# Designing a minibinder for a DUF7907 domain-containing protein

Our target is a DUF7907 domain-containing protein.

Here is the target sequence: MRFTVFVTAALAAFTMSVEAVRNLQKFKVQTKVIEGNRKFDGLWASLYHTGAGTADVYFHNNRTAAFSAFLNHTQFQWVYTGVSQIPYALNLQYQTYAAWGPLEVSPGYGSDYYGKGFVFKNGNQIVDKFEEWTGWLVCDWWHQVPQLFWTQIGAKVKVIPSCAKVQLIART

And here is the starting binder: METETFVFPANKNGFALARKGDKLFVYSGRDRQWRESDEEKARKLMKEIGEEEIFEEFLEFVEEAQ

This is the structural model for those sequences.
Amino acid sequence: MRFTVFVTAALAAFTMSVEAVRNLQKFKVQTKVIEGNRKFDGLWASLYHTGAGTADVYFHNNRTAAFSAFLNHTQFQWVYTGVSQIPYALNLQYQTYAAWGPLEVSPGYGSDYYGKGFVFKNGNQIVDKFEEWTGWLVCDWWHQVPQLFWTQIGAKVKVIPSCAKVQLIART
Amino acid sequence: METETFVFPANKNGFALARKGDKLFVYSGRDRQWRESDEEKARKLMKEIGEEEIFEEFLEFVEEAQ
């Protein structure tokens, strides 16, 4: 009962989003290291399901297996598994005590502050115009795969050997 | 700035360390939570997970960044 209205509205929005996704230029996301461990350079992004319909962005060496993504207006969205007609939207998660935060990729639209503002810079670099976003960070993580994080304004981040600051590059 | 945060980002065991003012925090990626700690408790945790070198590098980072 509590999710019946949301499911119906989400399905209608997903149906409209699926049609819009088919018309948008799709790309795969590749890392370009700007600071830190170069083992994270040239990696390709996919989604790692984390339960409850959400996912993390992780990286690997296989372009063919990489998930397709697109910018829907200012939302950073993904085609998950190829069988889903529902796009997944990336949202930043703010961390009060940290200079960096995790992401949540979930079905539907991005939230007003943390799921919007994604644009191309210098042709194919994906950035966020949200004032608290300062960059992308990739780190080895507890799933033993590199995972995407974002850096938050106002704090210093040491780039240790298990991490790198990266650009995200849209490749067609 | 009075509340400048010094953050040591993620490691392969899913822990992170932060210093904000005179307080120390430990992040658990499994719990997706920051918890307030102190040098003695955080050092013990890092030793228990085999990451004491990371903790010492964090302390040096905080001191250098002041």

Every structure and binding effect that follows is computed, and none has been tested by experiment.

## The binder's second strand and second helix

Our first trial is A16T, and it is predicted to be roughly neutral for binding. The substitution adds a branch and a hydroxyl on the binder's second strand. Neither version settles into a reliable position on the target, so we have no contacts to interpret. The starting sequence remains our working design.

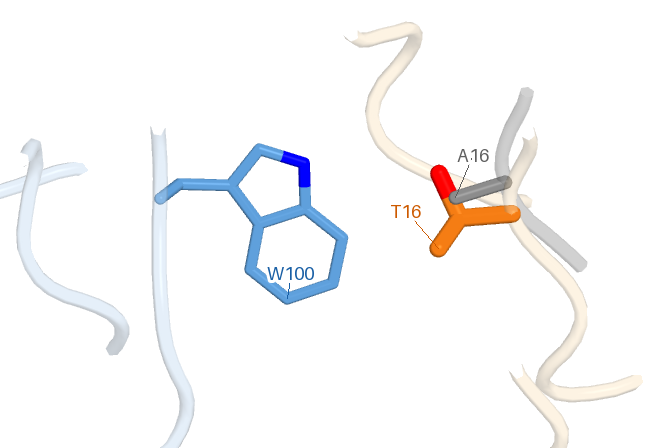
Binder substitution A16T, with the old side chain in gray, the new one in orange and target W100 in blue. These views use one predicted model apiece and draw its polar contacts as dashes; the text counts only contacts that most of the models share.

Next comes F15Y/F61W, and the prediction is strongly favorable. We now have a credible complex. On the binder's second helix, W61 lies against target K156 and K158, whose long hydrocarbon stems plausibly suit a broad indole ring. Binder Y15, on the second strand, only grazes target W141. This trial cannot divide the credit, and both substitutions enter the working design.

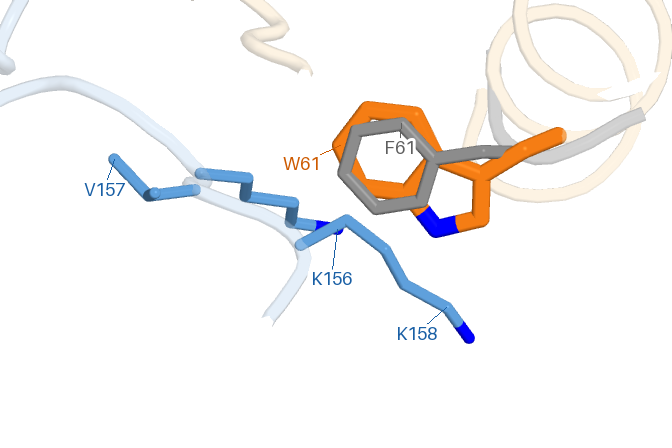
Binder substitution F61W with target K156, V157 and K158.

## Along the first strand

The T5L variant is expected to bind less strongly. Binder position 5 keeps its backbone hydrogen bond to target K156 and trades contact with target A98 for Y97, A99 and A155. Farther along, though, binder V7 loses target V157, and binder P9 loses target C139 and I160. Fitting leucine in may disturb the rest of the strand, so we keep threonine.

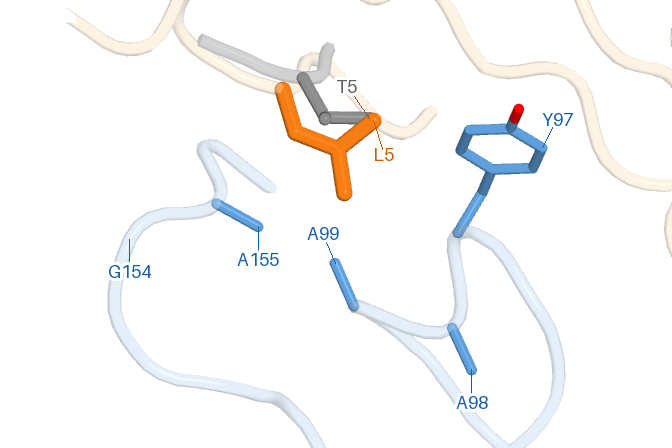
Binder substitution T5L with target Y97, A98, A99 and A155.

For E4Y, the computed verdict is destabilizing. The binder's glutamate rests against target K156, a good match in charge, whereas tyrosine finds no lasting partner in this pose. Binder V7 and P9 also lose target V157, and P9 loses target L137. We set this variant aside.

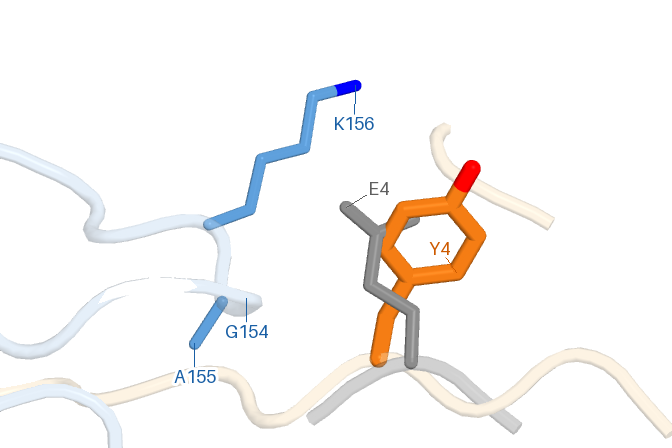
Binder substitution E4Y with target G154, A155 and K156.

Basically, F6M leaves predicted binding about where it was. Methionine sits against target K156 just as phenylalanine does, and binder E4 picks up target A155. Either nonpolar side chain seems able to cover the lysine's stem. The working design is unchanged.

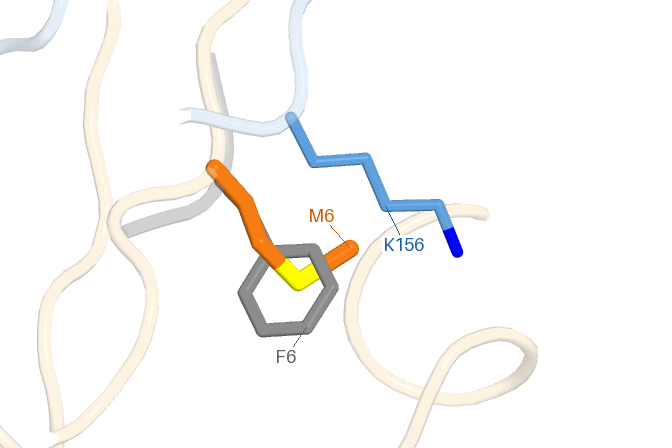
Binder substitution F6M with target K156.

## The third strand

Relative to the working design, Y27W is predicted to be about neutral. Both rings reach from the binder's third strand to target W100, P102 and W141, so tyrosine may already supply enough aromatic surface. Binder W34 gains contact with target Y97, while the backbone of binder A10 loses its hydrogen bond to target S162. Tyrosine stays.

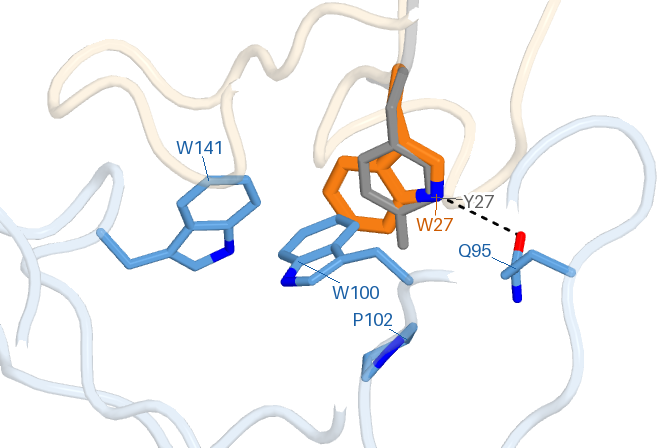
Binder substitution Y27W with target Q95, W100, P102 and W141.

## Where the first strand meets its loop

We turn to N11D, and the computed call is unfavorable. Either loop residue only brushes target D140, W141, W142 and S162. With aspartate, however, binder P9 loses target I160, and binder A10 loses target C139 and F149. A new negative charge near target D140 may push this stretch away. We retain asparagine.

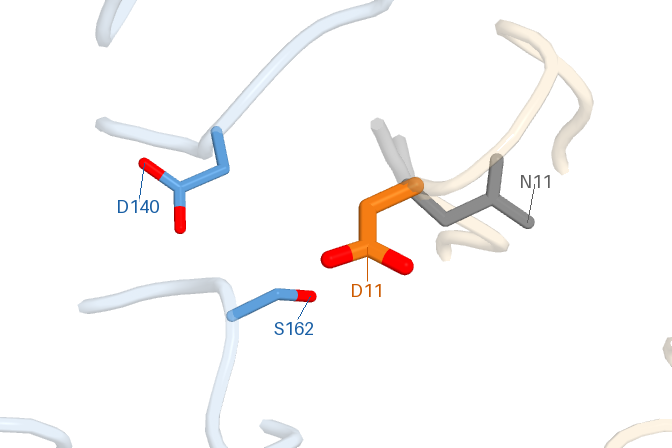
Binder substitution N11D with target D140 and S162.

The F8H variant is modeled as a weaker binder. Histidine still meets target K158 and I160, but binder P9 loses target I160, and binder A10 loses both target F149 and its hydrogen bond to target S162. Binder W34 gains a hydrogen bond to the backbone of target W100. The smaller, more polar ring probably anchors the strand's end less well, and we keep phenylalanine.

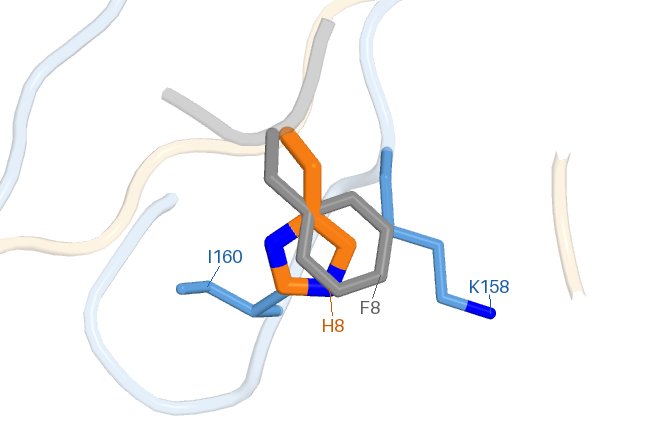
Binder substitution F8H with target K158 and I160.

## The fourth strand and the loop before it

For R30G, the predicted verdict is essentially neutral. Arginine hardly reaches target W142, and the same goes for glycine, so there seems little to lose here. Binder W34 again gains a hydrogen bond to the backbone of target W100, without evident benefit. The working design stays as it is.

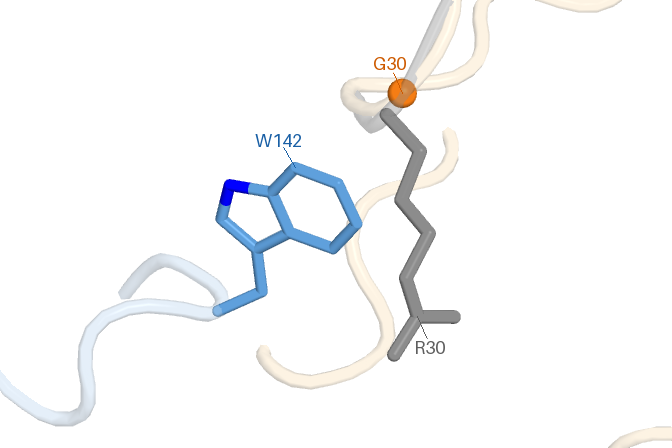
Binder substitution R30G with target W142.

W34N pushes predicted binding upward. Tryptophan hydrogen-bonds to target Q95 and lies against Q95, A98 and W100. Asparagine exchanges all that for a hydrogen bond to the backbone of target T96. Meanwhile, binder Y27 gains target Q95, and binder R32 loses its hydrogen bond to the backbone of target L103. A small amide may fit this target loop more comfortably than a bulky ring. We carry W34N forward.

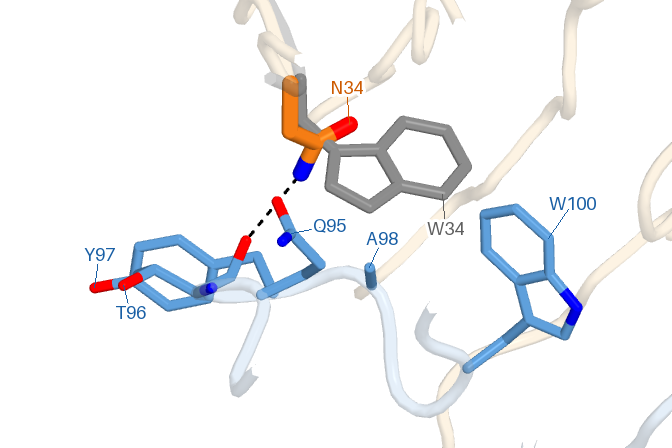
Binder substitution W34N with target Q95, T96, A98 and W100.

## The first strand and its surroundings

Now take E4Y/F6M/N11G, which is expected to benefit binding relative to the working design. The pose shifts. Binder Y4 rests on target K156, which glutamate only skims, and position 6 moves from target K156 to K158 and I160. Binder G11 replaces asparagine's faint contacts with a backbone hydrogen bond to target Q144.

The neighbors change partners too. Binder E2 gains a salt bridge to target K156, and binder T3 meets target A98. Binder T5 loses its backbone pairing with target G154, while binder V7 loses its pairing with target K156 and its contact with V157. The strand appears to slide, perhaps helped by glycine's flexibility. Alone, in an earlier background, E4Y is unfavorable and M6 neutral, so context seems to matter, but we cannot credit any one substitution. All three go forward.

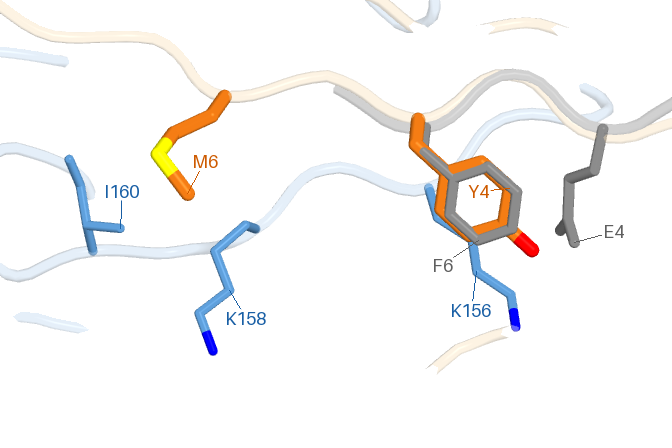
Binder substitutions F6M and E4Y with target K156, K158 and I160, the old binder overlaid on the new pose.

When V7I is evaluated, the prediction is about neutral. Both side chains nestle against target W100, C139 and W141, and binder T5 gains target V157. Valine apparently fills this nonpolar patch well enough, and it stays.

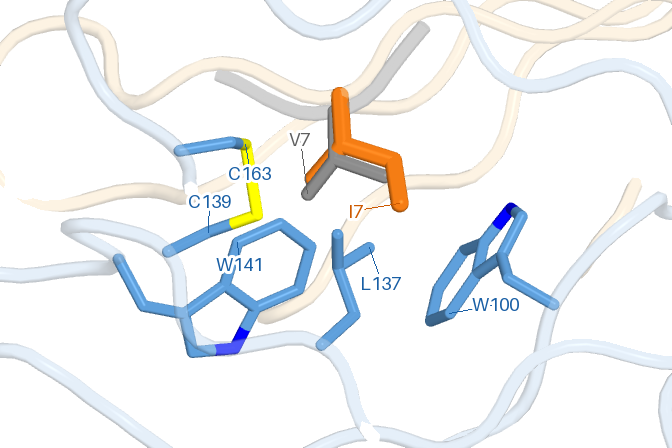
Binder substitution V7I with target W100, L137, C139, W141 and C163.

The P9R/N34W/W61F variant is predicted to bind far less strongly. Binder position 9 keeps target D140 and trades S162 for W141. Position 34 gives up its hydrogen bond to target T96 and returns to Q95, A98 and W100. Position 61 still touches target K156, V157 and K158, but with a smaller ring. Losing proline's rigidity, the hydrogen bond or the indole's surface could each contribute, and this trial cannot separate them. We keep none of these substitutions.

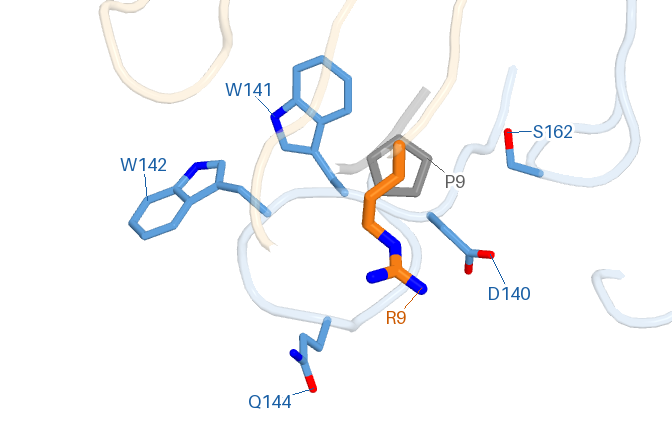
Binder substitution P9R with target D140, W141 and S162.

For E2A/R32A, the computed verdict is close to neutral. Binder position 2 still touches target K156 but loses the salt bridge. Position 32 loses its salt bridge to target D56 and has no consistent partner left. Such charge pairs may earn little when water competes for them. The working design keeps both charged residues.

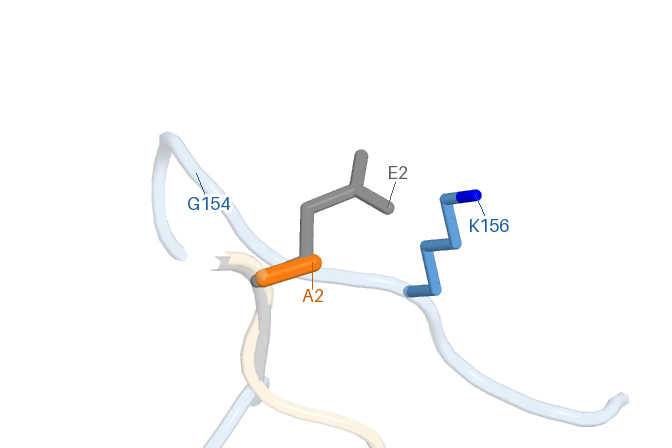
Binder substitution E2A with target G154 and K156.

## Facing target residues 155 to 158

Basically, T5I moves predicted binding upward. Threonine's side chain touches only target W100, while isoleucine also reaches A99, A155 and V157. The backbone hydrogen bonds to target K156 and K158 persist, although binder K20 loses target Y97. Isoleucine adds nonpolar surface and keeps threonine's strand-friendly beta branch. Leucine lacks that branch, which may explain the contrast with T5L, though that trial also involves a different pose. We adopt T5I.

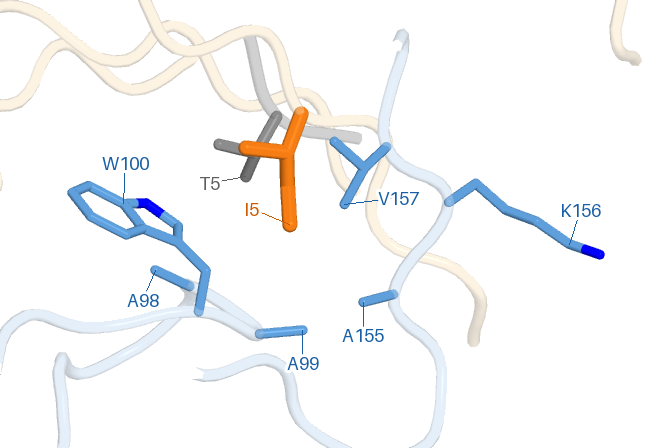
Binder substitution T5I with target A99, W100, A155 and V157.

Relative to the working design, W61F is predicted to be very detrimental. Tryptophan spans target K156, V157 and K158, whereas phenylalanine holds only K158. A new contact between binder F8 and target I160 does not make up the difference. Here the substitution stands alone, which suggests that position 61 also accounts for much of the gain with F15Y/F61W and the loss with P9R/N34W/W61F. Tryptophan stays.

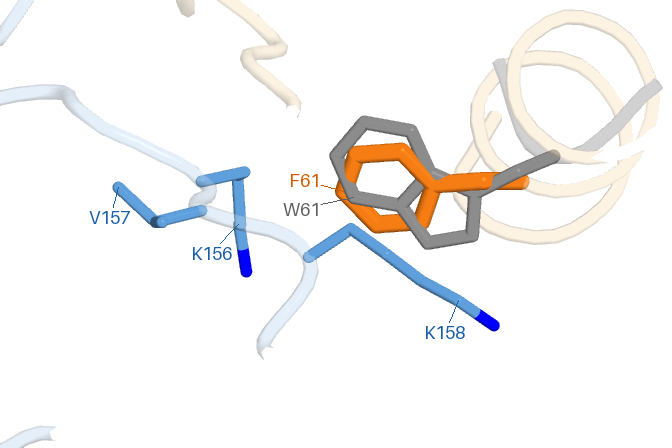
Binder substitution W61F with target K156, V157 and K158.

## The whole interface

Our best design carries E4Y/T5I/F6M/N11G/F15Y/W34N/F61W. Its interface is modeled with confidence, and it is predicted to bind far better than the start.

Here is its sequence: METYIMVFPAGKNGYALARKGDKLFVYSGRDRQNRESDEEKARKLMKEIGEEEIFEEFLEWVEEAQ

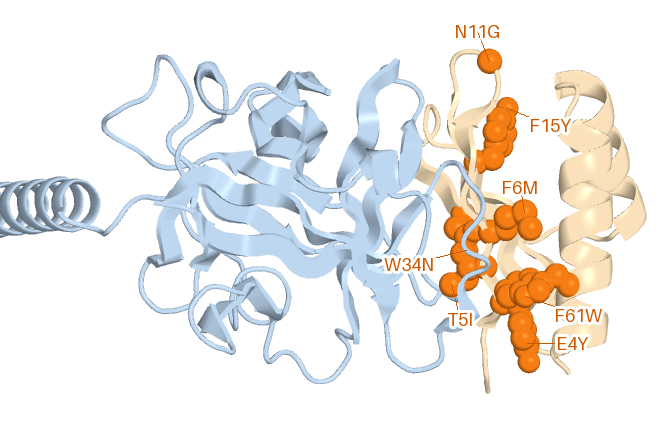
The final complex, with the target in pale blue, the binder in pale orange and side chains that differ from the start as orange spheres.

So what does this target want? The predictions favor a binder strand that pairs its backbone, through positions 3 and 5, with target G154, K156 and K158. They favor nonpolar, beta-branched side chains at binder positions 5 and 7 around target W100, and, most clearly, tryptophan at binder position 61 across target K156 to K158. The preferred binder also has a small hydrogen-bonding residue at 34 for target T96, an aromatic ring at 27 against target W100 and W141, and proline at 9 beside target D140. Binder Y4, M6 and G11 are supported only as a set.

The predictions argue against shrinking the ring at binder position 61 and, at least in the earlier pose, against leucine at 5, histidine at 8, aspartate at 11 or tyrosine at 4 on its own. They give little reward for extra bulk at 7 or 27, or for the salt bridges from 2 and 32.